Engineer: This site asks two things of a binder at once. One part is a greasy helix surface, rich in leucine and valine but dotted with lysine and arginine. The other is a strand whose backbone can pair with a strand from a partner. How does one small protein satisfy both? The target is a GNAT-family acetyltransferase domain protein from Bacillales, and the binder is an 85-residue minibinder.
Target sequence: MNIRKLDQGEACPMDLLLLADPSPSIVMAYVKRGDCFVAEREGQMIGTYVLLPTRPETVELVNVAVAEKWQGKGIGKQMVLHALR
Starting binder sequence: SAARERARRLRRVRIRNLPPERFSEIAADLVDALGLYNAGGLPLLAFRGPDELEVHVPDEEEVRAFVRRRGLEDVVTVELLPPPQ

The predicted pose of the binder on its target:
């Protein structure tokens, strides 16, 4: 499993983000302000998270999603560990 | 809105004096223990510096119980913060 920040111009995984937060306008707003990361396995995006810097030295985790078929396998924990490095 | 109403029911709980060398491990375990996966739209947690977390939970006892289970009760400070508005 590989966890990476989205490339410039790369489409956000809206289907995953909406799984966690079913408000498209809100999700689009904070994805624009923050950094979106994806977890991939064999070319498939299986998870995502979004970090949003809100104050000096303060970062908020505002979205965490794991694709339904991949839930319960520790992927969310691995994404949080990655976010905190 | 529904997101704002839900946010008003959550408590802001701060954990300070986390051991810096174990910060990521403890934070990831906390997210897992509180079931903060597949959630978004509001800050799930905020991390500030190498030793401080804030989480948004319905009941601060969930955080205090976690701290006790990890044997950290005499090491960290758990503090209920006032609502942001």
């Amino acid at each position: 499993m590989n966890i990476r920040k989205l490339d410039q111009g790369e489409a956000c995984p809206m289907d995953l983000l909406l799984l966690a937060d079913p408000s498209p306008s809100i999700v689009m707003a904070y994805v624009k302000r923050g950094d979106c990361f994806v977890a991939e396995r064999e070319g498939q995006m299986i998870g995502t998270y979004v970090l949003l810097p809100t104050r000096p030295e303060t970062v908020e985790l505002v979205n965490v999603a794991v694709a339904e078929k991949w839930q319960g396998k520790g992927i969310g924990k691995q994404m949080v560990l990655h976010a905190l490095r | 809105s529904a997101a704002r109403e839900r946010a008003r029911r959550l408590r802001r709980v701060r954990i300070r004096n986390l051991p810096p060398e174990r910060f990521s491990e403890i934070a990831a375990d906390l997210v897992d223990a509180l079931g903060l996966y597949n959630a978004g739209g509001l800050p799930l947690l905020a991390f500030r510096g190498p030793d401080e977390l804030e989480v948004h939970v319905p009941d601060e006892e969930e955080v205090r119980a976690f701290v006790r289970r990890r044997g950290l009760e005499d090491v960290v400070t758990v503090e209920l913060l006032p609502p942001p508005q």

Analyst: Structures and binding effects here are all estimated from computer models, and no experiment has tested them. In the starting model, the binder's second helix lies against the target's Lys77, Val80, Leu81 and Leu84. Binder residues Leu44, Leu45 and Phe47 form a strand that pairs, backbone to backbone, with target Leu61 and Val59. The loop between them, around Asn38 to Gly41, bonds to the target mostly through its own backbone.

Engineer: The starting design is the first parent sequence. One candidate combines three swaps: Ser24 to Glu in the second helix, and Ala39 to Pro and Gly40 to Ser in the loop. How does it fare?

Analyst: Predicted binding is weaker, so the parent sequence stays. In the parent, Ser24 rests on target Leu84 and its side chain hydrogen-bonds to that residue's backbone, while Ala39 and Gly40 make backbone hydrogen bonds to Val64 and Ala20. The candidate's complex isn't modelled reliably enough to read new contacts. Proline is rigid and lacks a backbone N–H, so it may disturb the loop, but three swaps together leave the blame open.

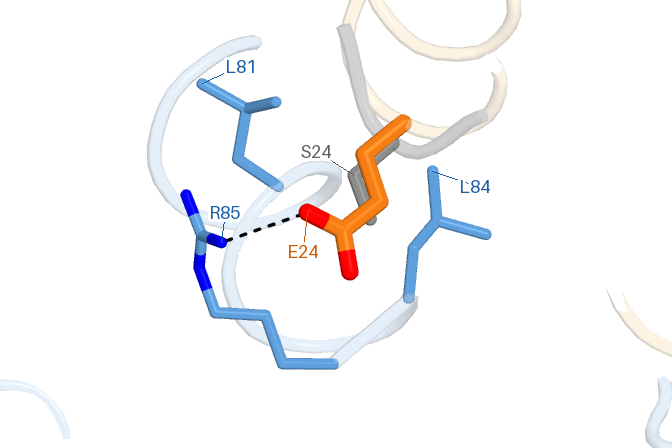
Close-up of Ser24 to Glu, old side chain gray and new one orange, with target residues Leu81, Leu84 and Arg85 in blue. In every panel, a dashed line is a polar contact in that particular model; the text counts only contacts that most of the models share.

Engineer: Next, Gly40 to Ser again, now with Leu42 to His at the end of the loop and Leu45 to Phe in the binder's strand.

Analyst: This one underperforms the parent sequence in silico and is dropped. Leu45 lies on target Leu61 and pairs with its backbone; Leu42 only grazes Leu61 and Val62. No dependable placement replaces those contacts. Histidine is more polar than leucine and phenylalanine is bulkier, so either could fit poorly beside these nonpolar residues, though neither is tested alone.

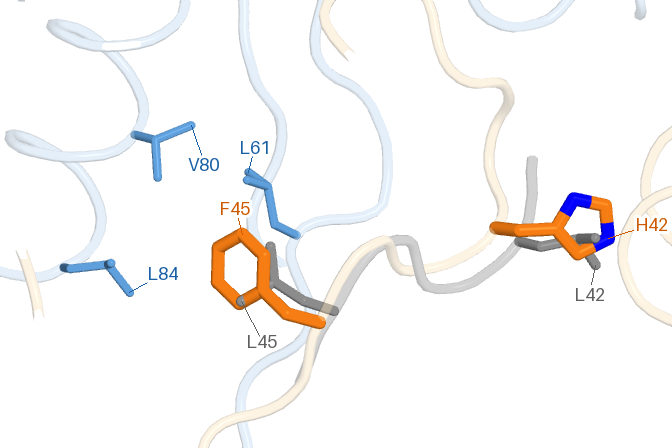
Close-up of Leu45 to Phe and Leu42 to His, with target residues Leu61, Val80 and Leu84.

Engineer: What about a single swap in the loop, Asn38 to Ile?

Analyst: The predicted effect is negative, and here one residue is responsible. Asn38 pairs with the backbone of target Val64, and its side chain hydrogen-bonds to the backbone of Val66. Isoleucine's side chain is nonpolar and cannot make that second bond, which probably contributes. The new pose is too uncertain to show more, and the parent sequence is kept.

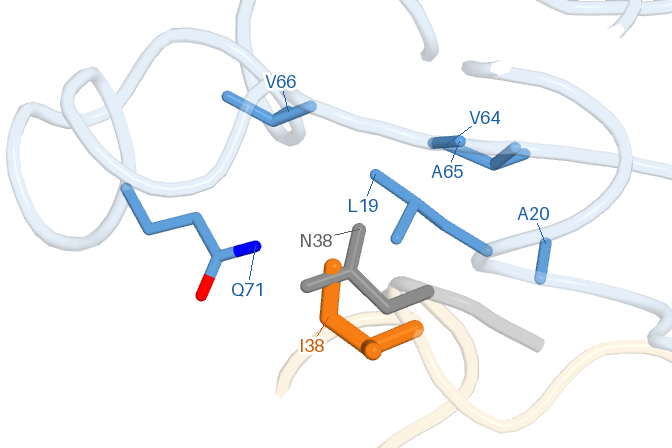
Close-up of Asn38 to Ile, with target residues Leu19, Ala20, Val64, Ala65, Val66 and Gln71.

Engineer: Another candidate carries Ala28 to Glu in the helix, Pro43 to Phe just before the strand, and Ala46 to Arg within it.

Analyst: Compared with the parent sequence, predicted binding is weaker, and none of the three swaps is carried forward. Ala28 sits against target Lys77, Val80 and Leu81, Pro43 covers part of Glu60, and Ala46 lightly meets Thr58, Val59 and Glu60. A glutamate at 28 could attract Lys77 but would also put charge beside Val80 and Leu81, a plausible cost. The model gives no trustworthy new contacts, and the swaps can't be separated.

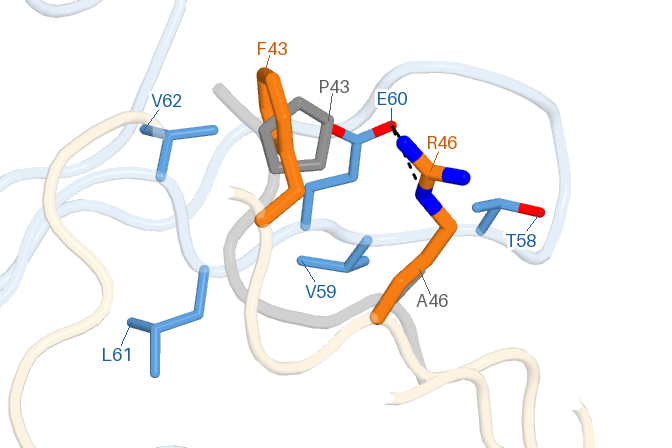
Close-up of Pro43 to Phe and Ala46 to Arg, with target residues Thr58, Val59, Glu60, Leu61 and Val62.

Engineer: And Arg48 to Thr alone, near the end of the binder's strand?

Analyst: Predicted binding is essentially unchanged, so the parent sequence remains. Arg48 has only slight contact with target Glu57 and Thr58, whereas Thr48 sits more firmly against Thr58. Elsewhere, Ser24 loses its hydrogen bond to the backbone of Leu84. The small gain and the small loss may roughly cancel.

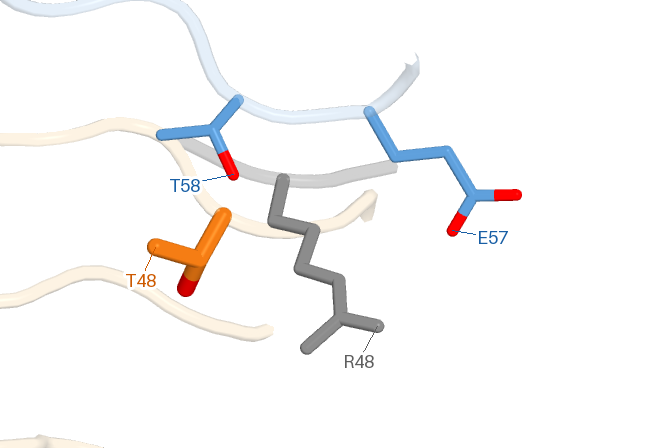
Close-up of Arg48 to Thr, with target residues Glu57 and Thr58.

Engineer: Now Arg48 to Thr returns alongside Asp29 to Trp in the helix and Phe47 to Tyr in the strand.

Analyst: The candidate falls behind its parent in predicted binding and is set aside. Asp29 forms a salt bridge with target Lys77, which an uncharged tryptophan cannot replace; that loss is a reasonable suspect. Phe47 fills space against Leu51, Val59 and Leu84 and pairs with Val59's backbone. Since Arg48 to Thr is neutral alone, attention turns to the other two, but this test cannot choose between them.

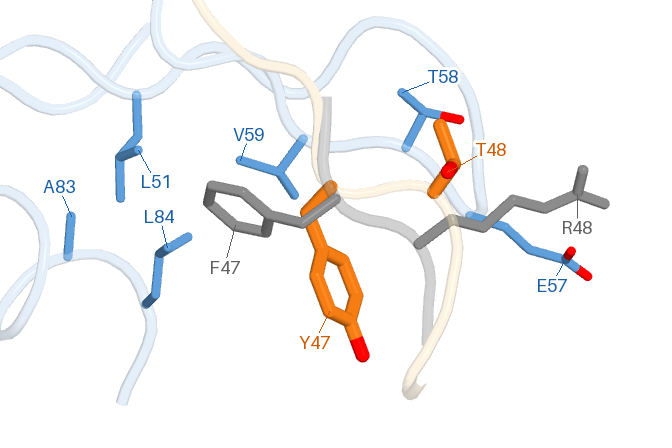
Close-up of Phe47 to Tyr and Arg48 to Thr, with target residues Leu51, Glu57, Thr58, Val59, Ala83 and Leu84.

Engineer: Position 47 appears again, as Phe47 to Arg, with Ala39 to Pro and Leu45 to Phe.

Analyst: In silico, it underperforms the parent sequence, which is retained. Arginine would place a positive charge where phenylalanine meets Leu51, Val59 and Leu84, a likely mismatch. Yet the loop proline and the bulkier residue at 45 could each contribute, and the uncertain model doesn't settle their shares.

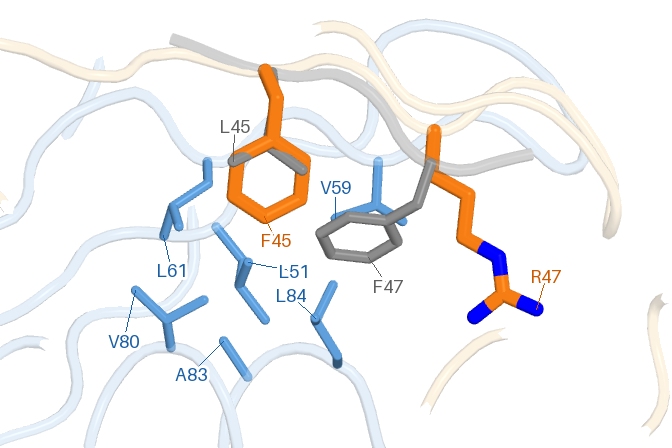
Close-up of Phe47 to Arg and Leu45 to Phe, with target residues Leu51, Val59, Leu61, Val80, Ala83 and Leu84.

Engineer: Then two neighbors in the helix change, Phe23 to Lys and Ser24 to Glu, together with Gly40 to Ser.

Analyst: The predicted effect is strongly negative, and the parent sequence holds. Phe23 lightly touches target Leu84, and Ser24 both rests on that leucine and bonds to its backbone. The candidate swaps two modest side chains at this greasy spot for charged ones, which may be costly. Gly40 to Ser is present too, so the damage can't be pinned on the helix alone.

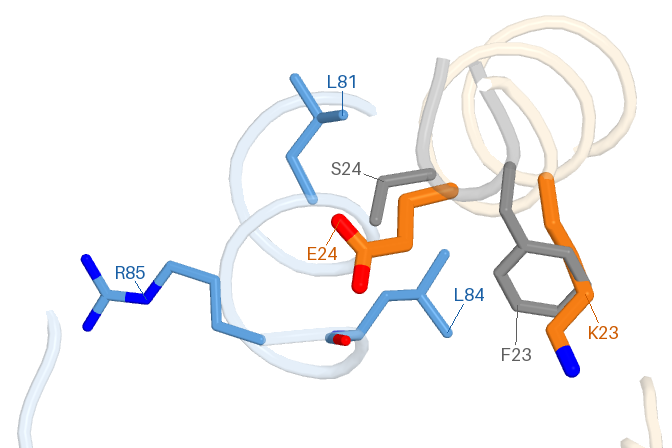
Close-up of Ser24 to Glu and Phe23 to Lys, with target residues Leu81, Leu84 and Arg85.

Engineer: How does Ala39 to Leu do by itself?

Analyst: It makes almost no difference to predicted binding, and the parent sequence is not replaced. Leu39 keeps the backbone bond to target Val64, and that probably explains the tolerance. Tyr37 does lose its contact with Lys77, and Leu44 its contact with Leu61, without a visible penalty in the ranking.

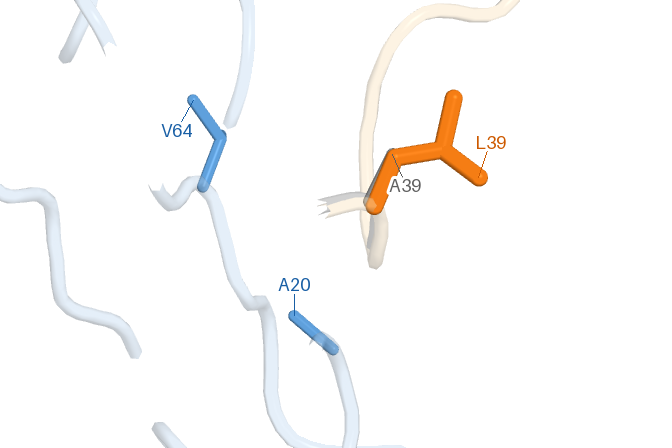
Close-up of Ala39 to Leu, with target residues Ala20 and Val64.

Engineer: A further candidate has Asp29 to Glu, Asn38 to Tyr and Phe47 to Trp.

Analyst: Predicted binding is about level with the parent sequence, so nothing is carried forward. Trp47 keeps the contacts of Phe47 and adds target Ala83. Against that, Glu29 only skims Lys77 instead of forming the salt bridge, Tyr38 loses both hydrogen bonds, and the loop gives up its bonds to Val64, Ala20 and Asp21. A better-filled greasy patch may offset the losses, but the three effects are mixed.

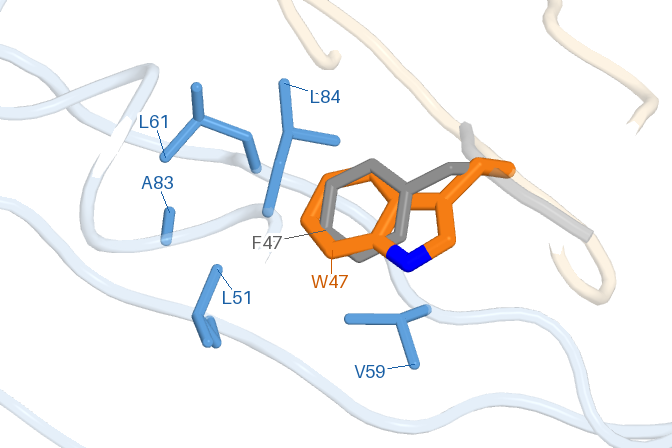
Close-up of Phe47 to Trp, with target residues Leu51, Val59, Leu61, Ala83 and Leu84.

Engineer: And Phe47 to Tyr with nothing else changed?

Analyst: It outperforms the parent sequence in silico by a wide margin and becomes the new parent. Tyr47 still pairs with the backbone of target Val59 and lies against Val59 and Leu84, though it gives up Leu51. Phe23 now meets Leu84, Pro43 meets Val62 and Ala46 meets Glu60, while Ser24, Tyr37 and Asn38 each lose a contact. Tyrosine is aromatic but more polar than phenylalanine, which may suit a patch that is only partly greasy. Still, the contacts alone don't account for so large a gain.

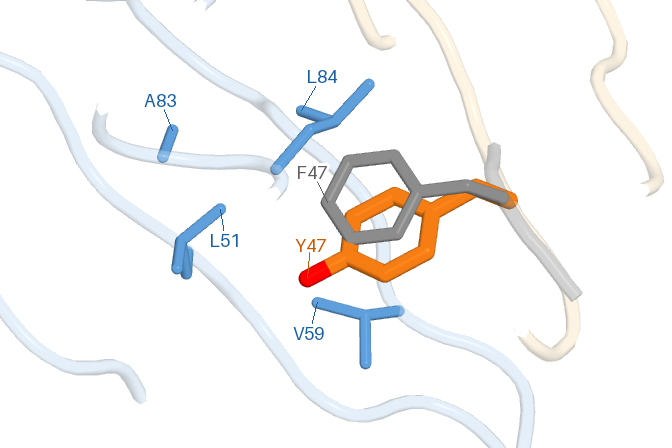
Close-up of Phe47 to Tyr, with target residues Leu51, Val59, Ala83 and Leu84.

Engineer: From that new parent, Tyr47 to Asp.

Analyst: Predicted binding is far weaker, and Tyr47 stays. Aspartate is small and negatively charged, so it can't supply the aromatic surface that rests on Val59 and Leu84, and its charge is probably unwelcome there. The complex is no longer placed with any confidence.

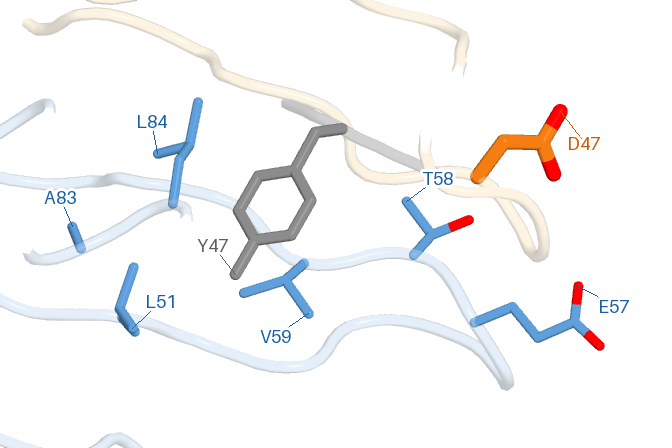
Close-up of Tyr47 to Asp, the variant laid onto the earlier design's pose, with target residues Leu51, Glu57, Thr58, Val59, Ala83 and Leu84.

Engineer: Back in the helix, Ser24 to Gln alone.

Analyst: This candidate ranks below its parent in predicted binding, so Ser24 is kept. On paper it looks richer: Gln24 hydrogen-bonds to the backbone of target Leu84 and touches Leu84 and Arg85, and Tyr47 gains a bond to the backbone of Ala83. Only Ser24's contact with Leu81 goes. The listed contacts therefore don't explain the drop; a longer polar side chain may simply be costly to bury here.

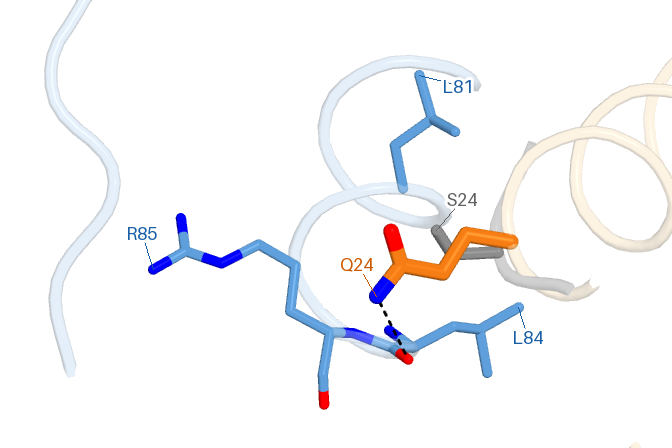
Close-up of Ser24 to Gln, with target residues Leu81, Leu84 and Arg85.

Engineer: Next come Asp29 to Glu and Asp32 to Ala in the helix, plus Ala46 to Ile in the strand.

Analyst: The predicted effect is negative, and the parent sequence is unchanged. Glu29 again makes only slight contact with Lys77 where Asp29 forms a salt bridge, and Ala32 has no charge to offer that lysine. Ile46 still covers Glu60, but Pro43 leaves Glu60 and Val62, and Leu44 loses its backbone pairing with Leu61. Weaker charge pairing with Lys77 may matter, though the swaps aren't isolated.

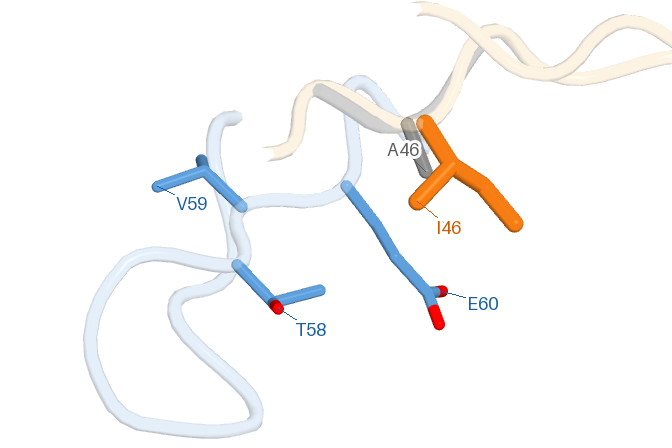
Close-up of Ala46 to Ile, with target residues Thr58, Val59 and Glu60.

Engineer: Then Ser24 to Ala, Asn38 to His and Tyr47 to Ala together.

Analyst: Predicted binding is stronger than the parent's, and all three swaps are carried forward. Ala24 sits against Leu84 and Arg85. His38 just grazes Ala20, where Asn38 had firmer contact and a bond to the backbone of Val62. Ala47 keeps only the backbone pairing with Val59. Fewer contacts with a better ranking is a puzzle the model doesn't resolve, and the gain belongs to the set, not to any one swap.

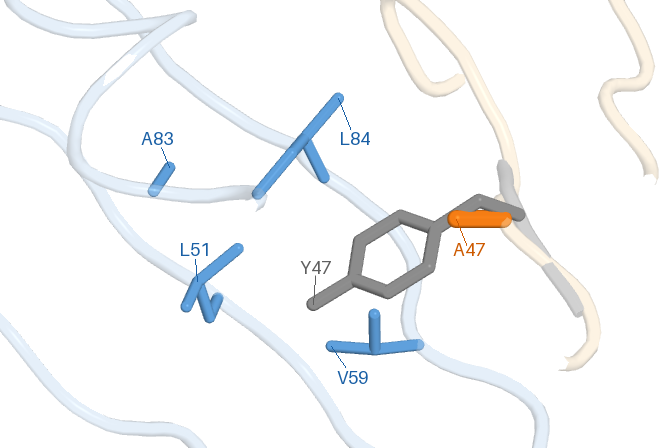
Close-up of Tyr47 to Ala, with target residues Leu51, Val59, Ala83 and Leu84.

Engineer: On top of that, His38 to Lys, Ala47 back to Tyr, and Gly49 to Lys just after the strand.

Analyst: The candidate outperforms its parent in silico, and again the whole set is adopted. Lys38 forms a salt bridge with target Asp21, a natural pairing of opposite charges. Tyr47 regains Val59 and Leu84. Gly49's backbone bond to Glu57 is replaced by side-chain bonds from Lys49 to the backbones of Leu84 and Arg85. These added contacts fit the improvement, without showing which swap matters most.

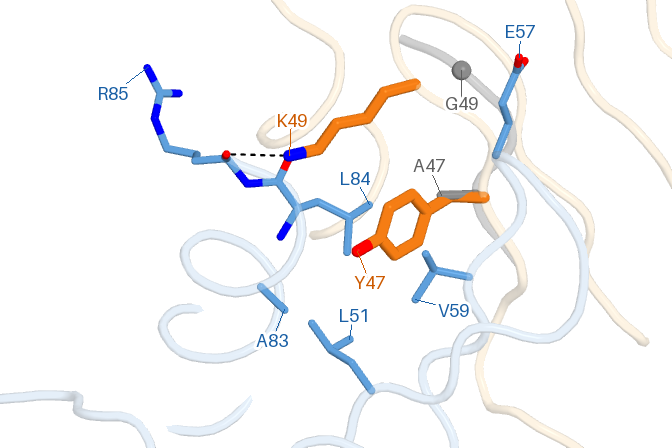
Close-up of Ala47 to Tyr and Gly49 to Lys, with target residues Leu51, Glu57, Val59, Ala83, Leu84 and Arg85.

Engineer: So which design stands at the end, and what does this target want from a binder?

Analyst: That latest candidate is the overall best, with predicted binding far stronger than the starting design's. It differs from the start at four positions: Ala24, Lys38, Tyr47 and Lys49.
Final binder sequence: SAARERARRLRRVRIRNLPPERFAEIAADLVDALGLYKAGGLPLLAYRKPDELEVHVPDEEEVRAFVRRRGLEDVVTVELLPPPQ

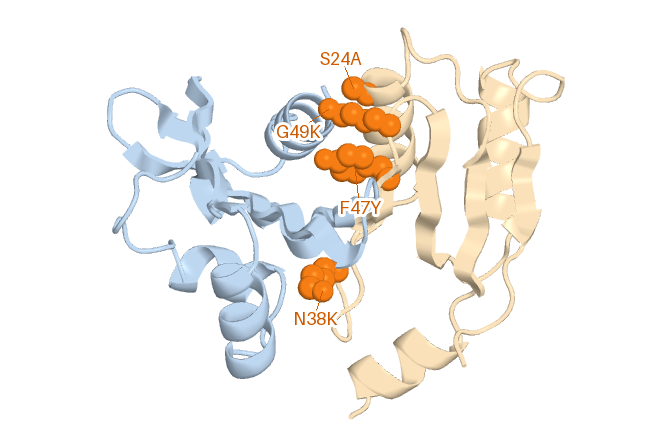
The whole final complex, target pale blue and binder pale orange, with the side chains that differ from the start as orange spheres.

Analyst: The predictions favor a compact, mostly nonpolar helix face over target Val80, Leu81 and Leu84. Ala24, Ala27 and Ala28 supply it, with Val31 alongside. At 24, glutamine alone is unfavorable, glutamate appears only in losing sets, and alanine arrives in a winning one. Toward Lys77, acids look right: keep Asp29 and Asp32, since every set altering them fails to improve.

On the strand, Leu44 and Leu45 pair with Leu61 and cover it. Position 47 is the most sensitive: tyrosine is the best-supported choice, aspartate is the clearest thing to avoid, and alanine is tolerated within one improving set. In the loop, isoleucine at 38 is disfavored, while lysine there can meet Asp21. Lysine at 49 is promising for reaching the backbones near the end of the target's helix, but it is untested alone. Proline at 39 and serine at 40 are best treated with caution, because they appear only in losing combinations.